The binder covered a surface of β-strands and neighbouring loops, where acidic and basic side chains lay beside a small hydrophobic patch. This surface belonged to a Bacillales protein annotated as BTB/POZ domain-containing protein KCTD9, possibly just one domain of it. The 83-residue minibinder met it mainly through its second and third helices. Every structure and binding effect described here was computed, not measured.

Target: MSSNGKSNTNNNTASPSPPVKIVKPKLPKQLEPMILSDFGVDDESSFIQSTCQDETLSYISADKVQFDQMIFHNVTFQHVTLHHAELTDLVFNHCDLSNVDLSEAIMYRVQFNHCKILGLDLTAATIRNVVFDHCTGDYATFRFANMKQVSFQSTSLVKSDFYHSELSKVEFADCQIDQSQFSGTKLAGIDLSRTDFHNIGVTLEDLQGCIISPHQAIPLTKIFGLVVKE

Starting binder: SDDEEQERKLIAALAEFMEAIMEMKELSEADQKLVKAQFRRAARRFGEDRAVDELVEALLELGYEDEDEIRKLARKQIRKVQG

The predicted pose of the binder on its target:
Amino acid sequence: MSSNGKSNTNNNTASPSPPVKIVKPKLPKQLEPMILSDFGVDDESSFIQSTCQDETLSYISADKVQFDQMIFHNVTFQHVTLHHAELTDLVFNHCDLSNVDLSEAIMYRVQFNHCKILGLDLTAATIRNVVFDHCTGDYATFRFANMKQVSFQSTSLVKSDFYHSELSKVEFADCQIDQSQFSGTKLAGIDLSRTDFHNIGVTLEDLQGCIISPHQAIPLTKIFGLVVKE
Amino acid sequence: SDDEEQERKLIAALAEFMEAIMEMKELSEADQKLVKAQFRRAARRFGEDRAVDELVEALLELGYEDEDEIRKLARKQIRKVQG
Repeated sequence: MSSNGKSNTNNNTASPSPPVKIVKPKLPKQLEPMILSDFGVDDESSFIQSTCQDETLSYISADKVQFDQMIFHNVTFQHVTLHHAELTDLVFNHCDLSNVDLSEAIMYRVQFNHCKILGLDLTAATIRNVVFDHCTGDYATFRFANMKQVSFQSTSLVKSDFYHSELSKVEFADCQIDQSQFSGTKLAGIDLSRTDFHNIGVTLEDLQGCIISPHQAIPLTKIFGLVVKE
Repeated sequence: SDDEEQERKLIAALAEFMEAIMEMKELSEADQKLVKAQFRRAARRFGEDRAVDELVEALLELGYEDEDEIRKLARKQIRKVQG
């Protein structure tokens, strides 16, 4: 006898995942325009409650820089290293952070909207309440990153690297993740059903409890060495 | 100066509060790192009155639910500084 349709005892089934709750940047109503390149960025520099627009920032190498309650619009970061940066309440709109080194950064309530983040380095970063929306993040690295309450939306992460990261309440909505690396990253409870991939670096142990769509089952069997007859 | 002495006392009290919260709530090492950063930020930007509120808000945003206990502990630690 088939089970009737009244049972809701199937906890942790493949129902649609609830949206991840992401806290938005908390910005004052008035932000003062600034030309960040005029100030110079040195170790432990702190910039607050400002907007930065239409700049190219080049050849910056600084430790423990703080950006706090800022909006960056159409800013390009070129040859920029900001180790241990503390980023709080930020919005990046139409910015280019390609190959920026933000290793070991702490990010809290940050949004990247329509940004180029190709090769962005967030190695060993602590990331909380962050959105990447309509970004191009091919080759971005999140190795050893600790991520909680993070949303990737309409974002390309082709050949990105999540090796040995920790993901909690991380969502991927309409993302390309082909050739990305997840070895050493537990995917239990992570919903990949809204992603596109043919190949990802993953172990069977790490996949336990990962949520997929039916059409993703075939590429996963091929990843583990099964030959699929068409 | 008195202002510098009071600031050092506030920083020390907030550090003790942070240690107590981290132990009582068993925050992960990563969450501890973030909460410490937010506490330093709040103390510098807003002073003690807002710093406790900002810390409580961050803990709630991280999914921590014992707001009343957090606030009681924070008030206790801040009273040590204020005399």

Each variant was built on, and compared with, the best design so far, called the template. All substitutions were in the binder.

## Arg41Leu

Arg41Leu was predicted to destabilize the complex greatly. From helix 2, Arg41 had rested against target Asp68 and Thr88 and formed salt bridges with Asp68 and Asp89, despite the like charge of nearby Arg109. Leucine preserved the packing but could not pair with the aspartates. Binder Arg45 picked up target Asp89, apparently without making up the loss.

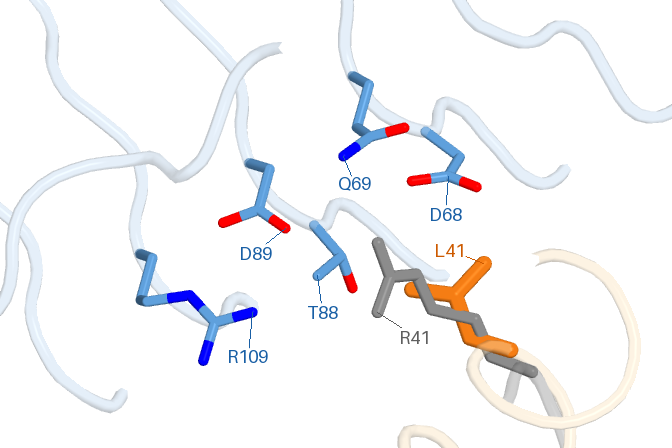
Arg41Leu near target Asp68, Thr88, Asp89 and Arg109, with the old side chain gray, the new one orange and target residues blue. These views use one predicted model apiece and draw its polar contacts as dashes; some don't hold up in repeat predictions, and the text doesn't count them.

## Lys33Leu and Leu34Arg

Lys33Leu with Leu34Arg brought a large predicted destabilization, and the binder could no longer be placed reliably. In helix 2, Lys33 had touched target Ile106, while Leu34 nestled among Ile106, Tyr108, Thr126 and Arg128. Putting a positive charge on that largely hydrophobic patch, beside a target arginine, was a plausible cause, though neither substitution was tested alone.

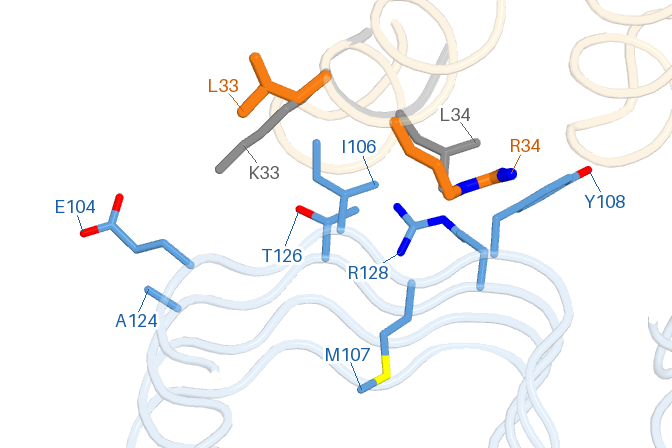
Lys33Leu and Leu34Arg laid onto the template's pose, near target Ile106, Tyr108, Thr126 and Arg128.

## Arg40Ser and Leu62Phe

Together, Arg40Ser and Leu62Phe were predicted to destabilize the complex. The short serine gave up Arg40's salt bridge to target Glu86. In helix 3, Leu62 had leaned on target Arg128 and hydrogen-bonded to Lys148 through backbone, whereas the bulkier phenylalanine only grazed them. Either loss could have mattered.

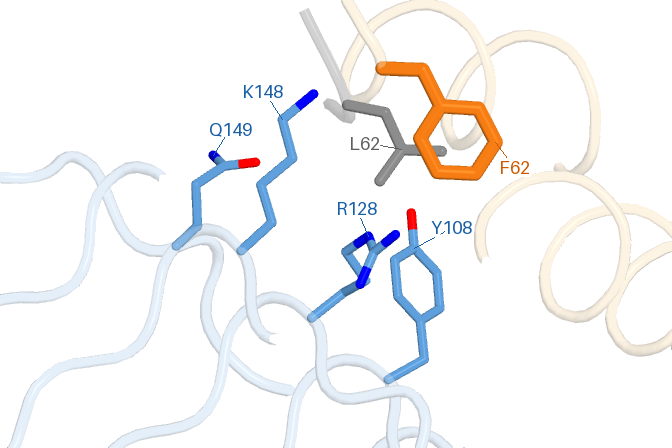
Leu62Phe near target Tyr108, Arg128 and Lys148.

## Arg41Tyr and Arg45His

The pair Arg41Tyr and Arg45His was predicted to be severely destabilizing, leaving no dependable binding arrangement. Both arginines had paired with target Asp68, and Arg45, a helical turn further along, had also reached Ile48, Gln49 and Gln69. Tyrosine and a mostly neutral histidine probably left the acidic patch without a charged partner.

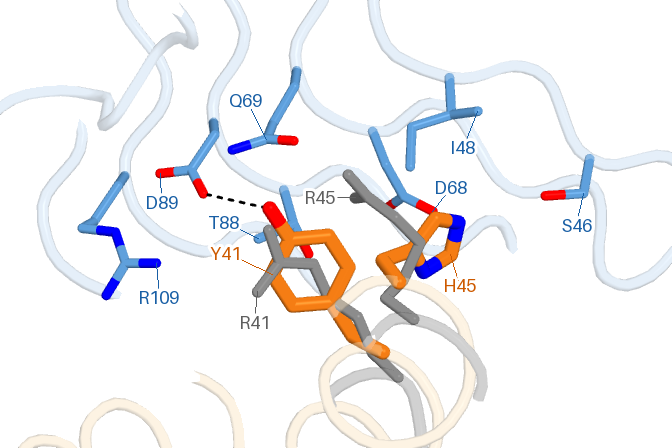
Arg41Tyr and Arg45His near target Asp68, Gln69, Thr88 and Asp89.

## Gln38Leu and Arg45Asn

Gln38Leu with Arg45Asn was predicted to stabilize the complex, and this variant became the template. Leucine lost Gln38's hydrogen bond to target Thr88 but stayed against Tyr108, whose ring should suit a hydrophobic neighbour. Asn45 merely brushed target Asp68 and Gln69, surrendering the arginine's salt bridge and hydrogen bond. The leucine may have outweighed that loss, but the two effects were not separated.

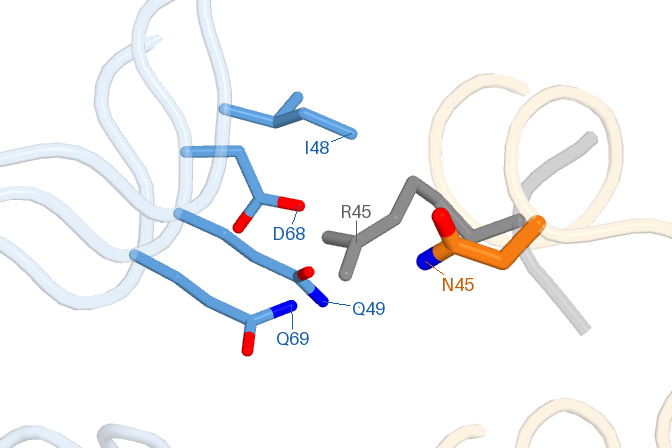
Arg45Asn near target Ile48, Gln49, Asp68 and Gln69.

## Ala37Thr and Arg41Ser

Combining Ala37Thr and Arg41Ser destabilized the modelled complex. Threonine touched target Glu86 and Ile106 just as alanine had. Ser41 hydrogen-bonded to target Asp68 but lost the arginine's salt bridges and its packing against Thr88, which seemed the likelier cost.

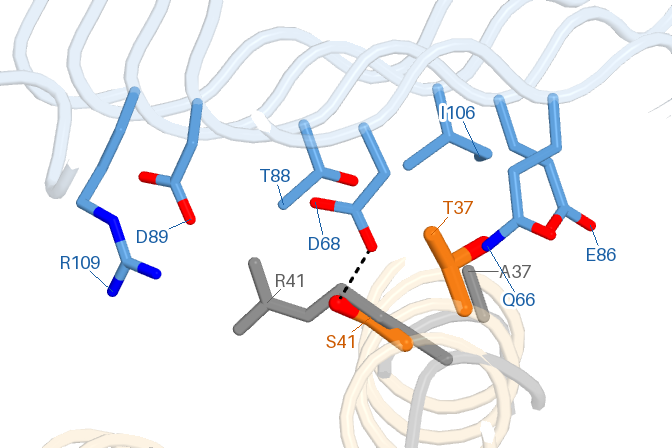
Ala37Thr and Arg41Ser near target Asp68, Glu86, Thr88, Asp89 and Ile106.

## Asn45Arg and Tyr64Phe

Stabilization was predicted for Asn45Arg with Tyr64Phe, and both were carried forward. The restored arginine only skimmed target Gln49, Asp68 and Gln69 in this model, and loop position 64 made no lasting contact with either side chain. Elsewhere, binder Leu34 regained target Thr126 and binder Leu62 reached Tyr108. A positive charge near Asp68 may have helped, but the contacts did not clearly explain the gain.

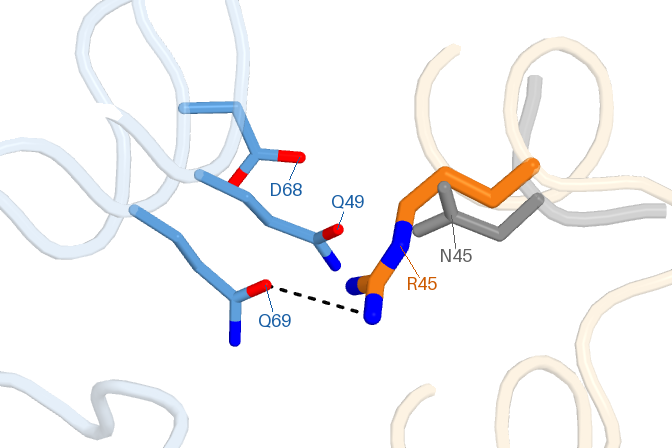
Asn45Arg near target Gln49, Asp68 and Gln69.

## Asp31Thr and Ala58Leu

Asp31Thr plus Ala58Leu was predicted to destabilize the complex. Neutral threonine lost the salt bridge from Asp31, in helix 2, to target Arg128. In helix 3, Leu58 remained in only glancing contact with the target, near Tyr108 and Arg128, so its added bulk apparently bought little. Binder Glu61 also lost hold of target Val23 and Lys26.

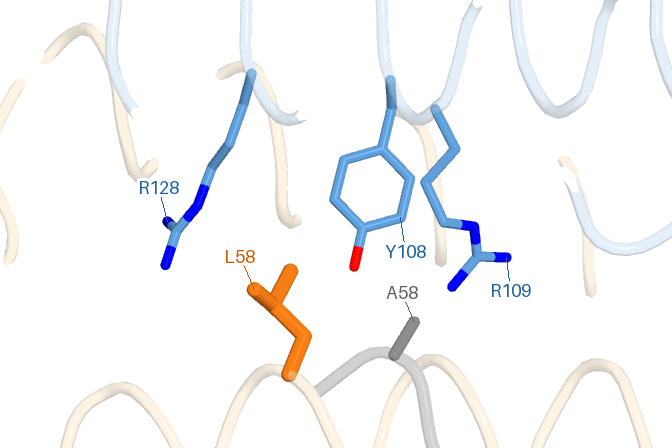
Ala58Leu near target Tyr108, Arg109 and Arg128.

## Gln77Met

On its own, Gln77Met was predicted to stabilize the complex, and it joined the template. This helix 4 position had no persistent target contact before or after. Methionine might have improved packing within the binder, but the interface offered no explanation.

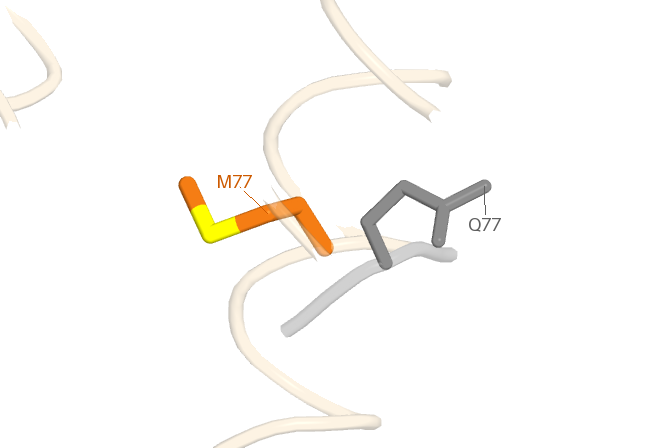
Gln77Met, with no target residue close enough to draw.

## Ile70Val

Ile70Val left predicted stability essentially unchanged and was not kept. Neither side chain engaged the target from helix 4, and removing a methyl group there seemed to be tolerated.

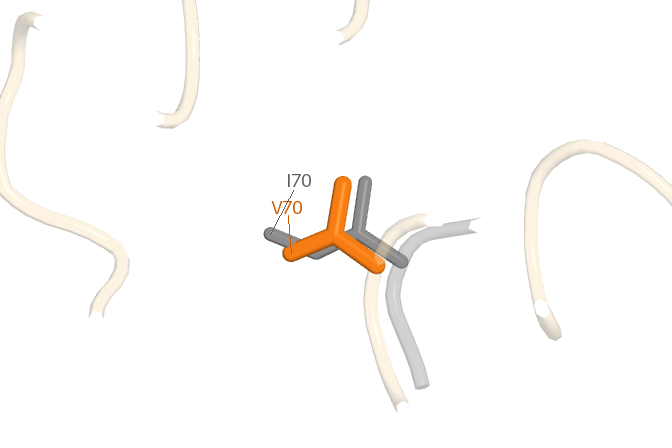
Ile70Val, with no target residue near enough to show.

## Arg41Glu and Glu57Asp

A large destabilization was predicted for Arg41Glu with Glu57Asp. Glu41 put a negative charge against target Asp68, replacing the arginine's salt bridges and the hydrogen bond it made to Thr88 in this template. The binder shifted on the surface. Asp57 formed a salt bridge with target Lys26, which Glu57 had hardly reached, but binder Glu61 lost its own. Charge repulsion at position 41 was the likelier culprit.

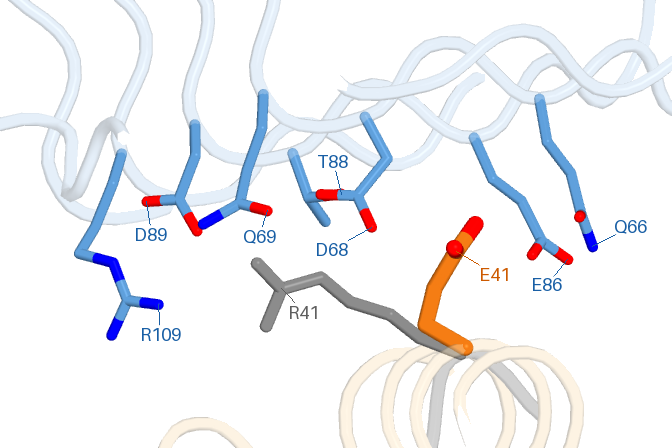
Arg41Glu near target Asp68, Thr88, Asp89 and Arg109.

## Leu34Tyr and Arg41Lys

Leu34Tyr and Arg41Lys together were predicted to destabilize the complex strongly. Tyr34 lay against target Tyr108 and Arg128 as leucine had. Lys41 retained the salt bridges to target Asp68 and Asp89 but lost Thr88, while binder Glu61 parted from target Val23, Lys26 and Tyr108. Arginine's broad guanidinium group may offer more than charge, although the larger tyrosine could also have been responsible.

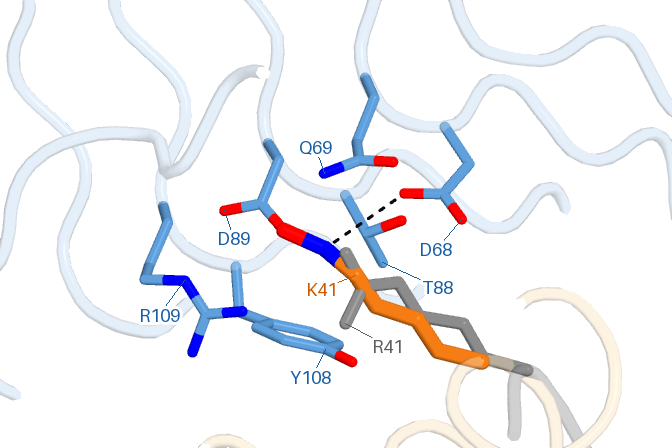
Arg41Lys near target Asp68, Thr88, Asp89 and Tyr108.

## Leu38Met and Phe64Tyr

With Leu38Met and Phe64Tyr, the complex was predicted to be destabilized. Methionine still met target Tyr108, and position 64 still made no lasting contact. Binder Glu61, however, lost target Val23, Lys26 and Arg109. A more flexible residue at 38 or the restored hydroxyl at 64 might have nudged helix 3.

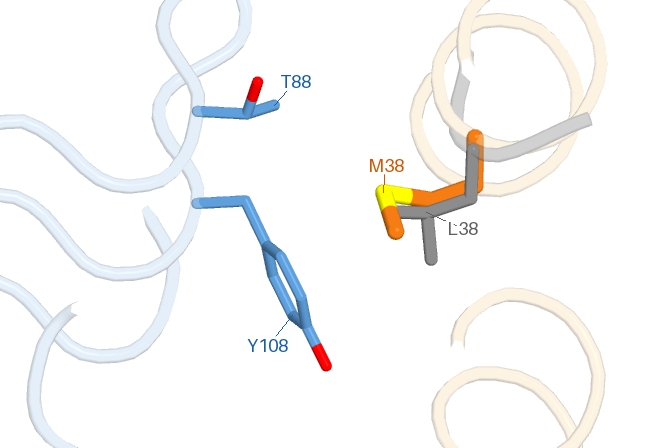
Leu38Met near target Thr88 and Tyr108.

## Lys72Glu

Lys72Glu made no appreciable difference to predicted stability, so the template stayed. The charge reversal was in helix 4, where neither residue had a steady partner on the target.

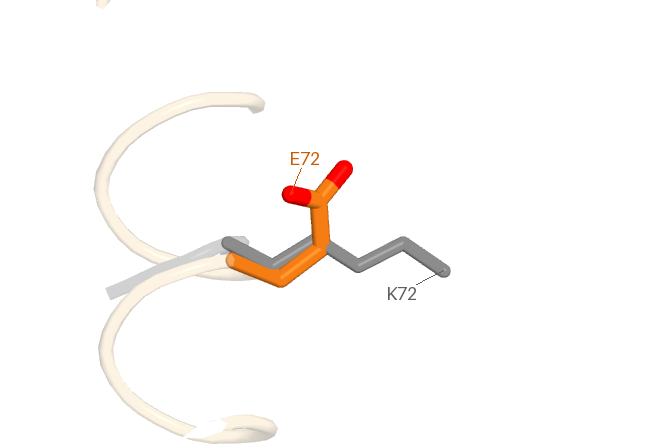
Lys72Glu, with no target residue within drawing range.

## Arg41His

Arg41His alone was predicted to destabilize the complex greatly. Histidine still fitted against target Asp68 and Thr88 and hydrogen-bonded to Asp68, but the salt bridges and the hydrogen bond to Thr88 disappeared. As with leucine, filling the space seemed a poor substitute for a long, positively charged side chain.

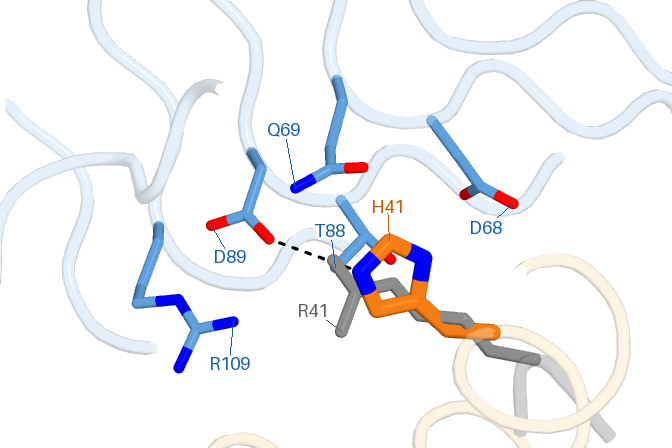
Arg41His near target Asp68, Thr88 and Asp89.

## Lys33Glu and Arg45Ala

Lys33Glu with Arg45Ala was predicted to be destabilizing. Position 33 stayed at the fringe of target Ile106. Alanine removed the salt bridge to target Asp68 and the hydrogen bond to Gln69 that Arg45 made in this template. That was the more visible loss, although the charge reversal at 33 may have contributed.

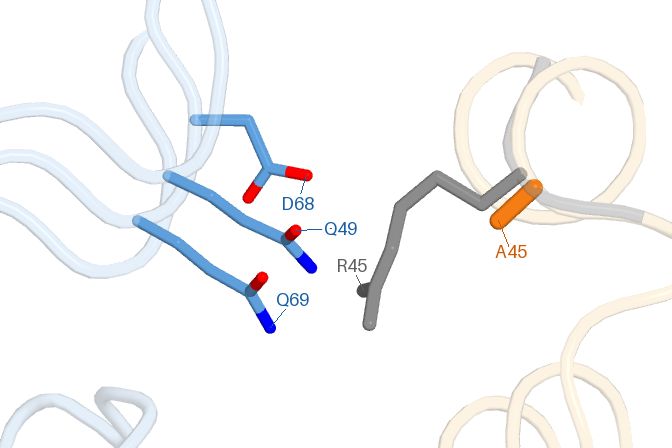
Arg45Ala near target Gln49, Asp68 and Gln69.

## What this target wants

The best design carried Gln38Leu, Tyr64Phe and Gln77Met, with Arg45 restored. Its complex was predicted to be much more stable than the starting one, with a confidently modelled interface.

Final binder: SDDEEQERKLIAALAEFMEAIMEMKELSEADQKLVKALFRRAARRFGEDRAVDELVEALLELGFEDEDEIRKLARKMIRKVQG

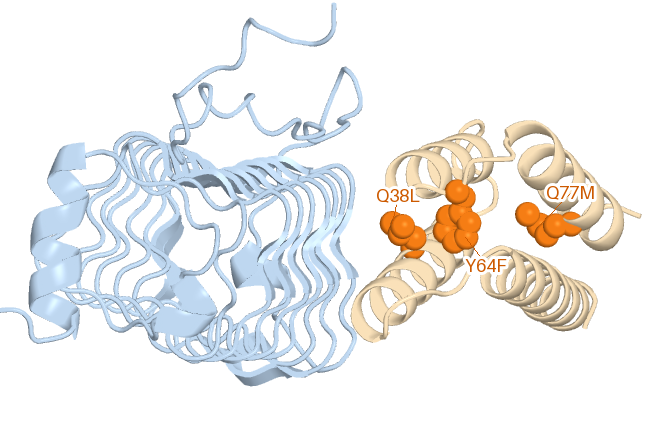
The final complex, with the target pale blue, the binder pale orange and side chains that differ from the start as orange spheres.

Most clearly, the predictions favored arginine at binder position 41, facing target Asp68, Thr88 and Asp89. Every variant that replaced it lost ground, including the lone leucine and histidine substitutions. Binder Arg40 and Arg44 paired with target Glu86, and binder Arg45 with Asp68, though position 45 appeared more forgiving, since one improved variant had asparagine there.

Around target Tyr108 and Arg128, the predictions favored leucines at binder positions 34, 38 and 62, with small alanines at 37 and 58. Flanking acids, binder Asp31 and Glu61, matched target Arg128, Lys26 and Arg109. These preferences were less certain, coming from paired substitutions or from contacts alone. Away from the interface, Met77 was favored, and Phe64 possibly so.

The predictions argued against neutral or acidic residues at 41 and, more tentatively, against lysine there, charge or extra bulk on the hydrophobic patch, and changes that pulled binder Glu61 off the target.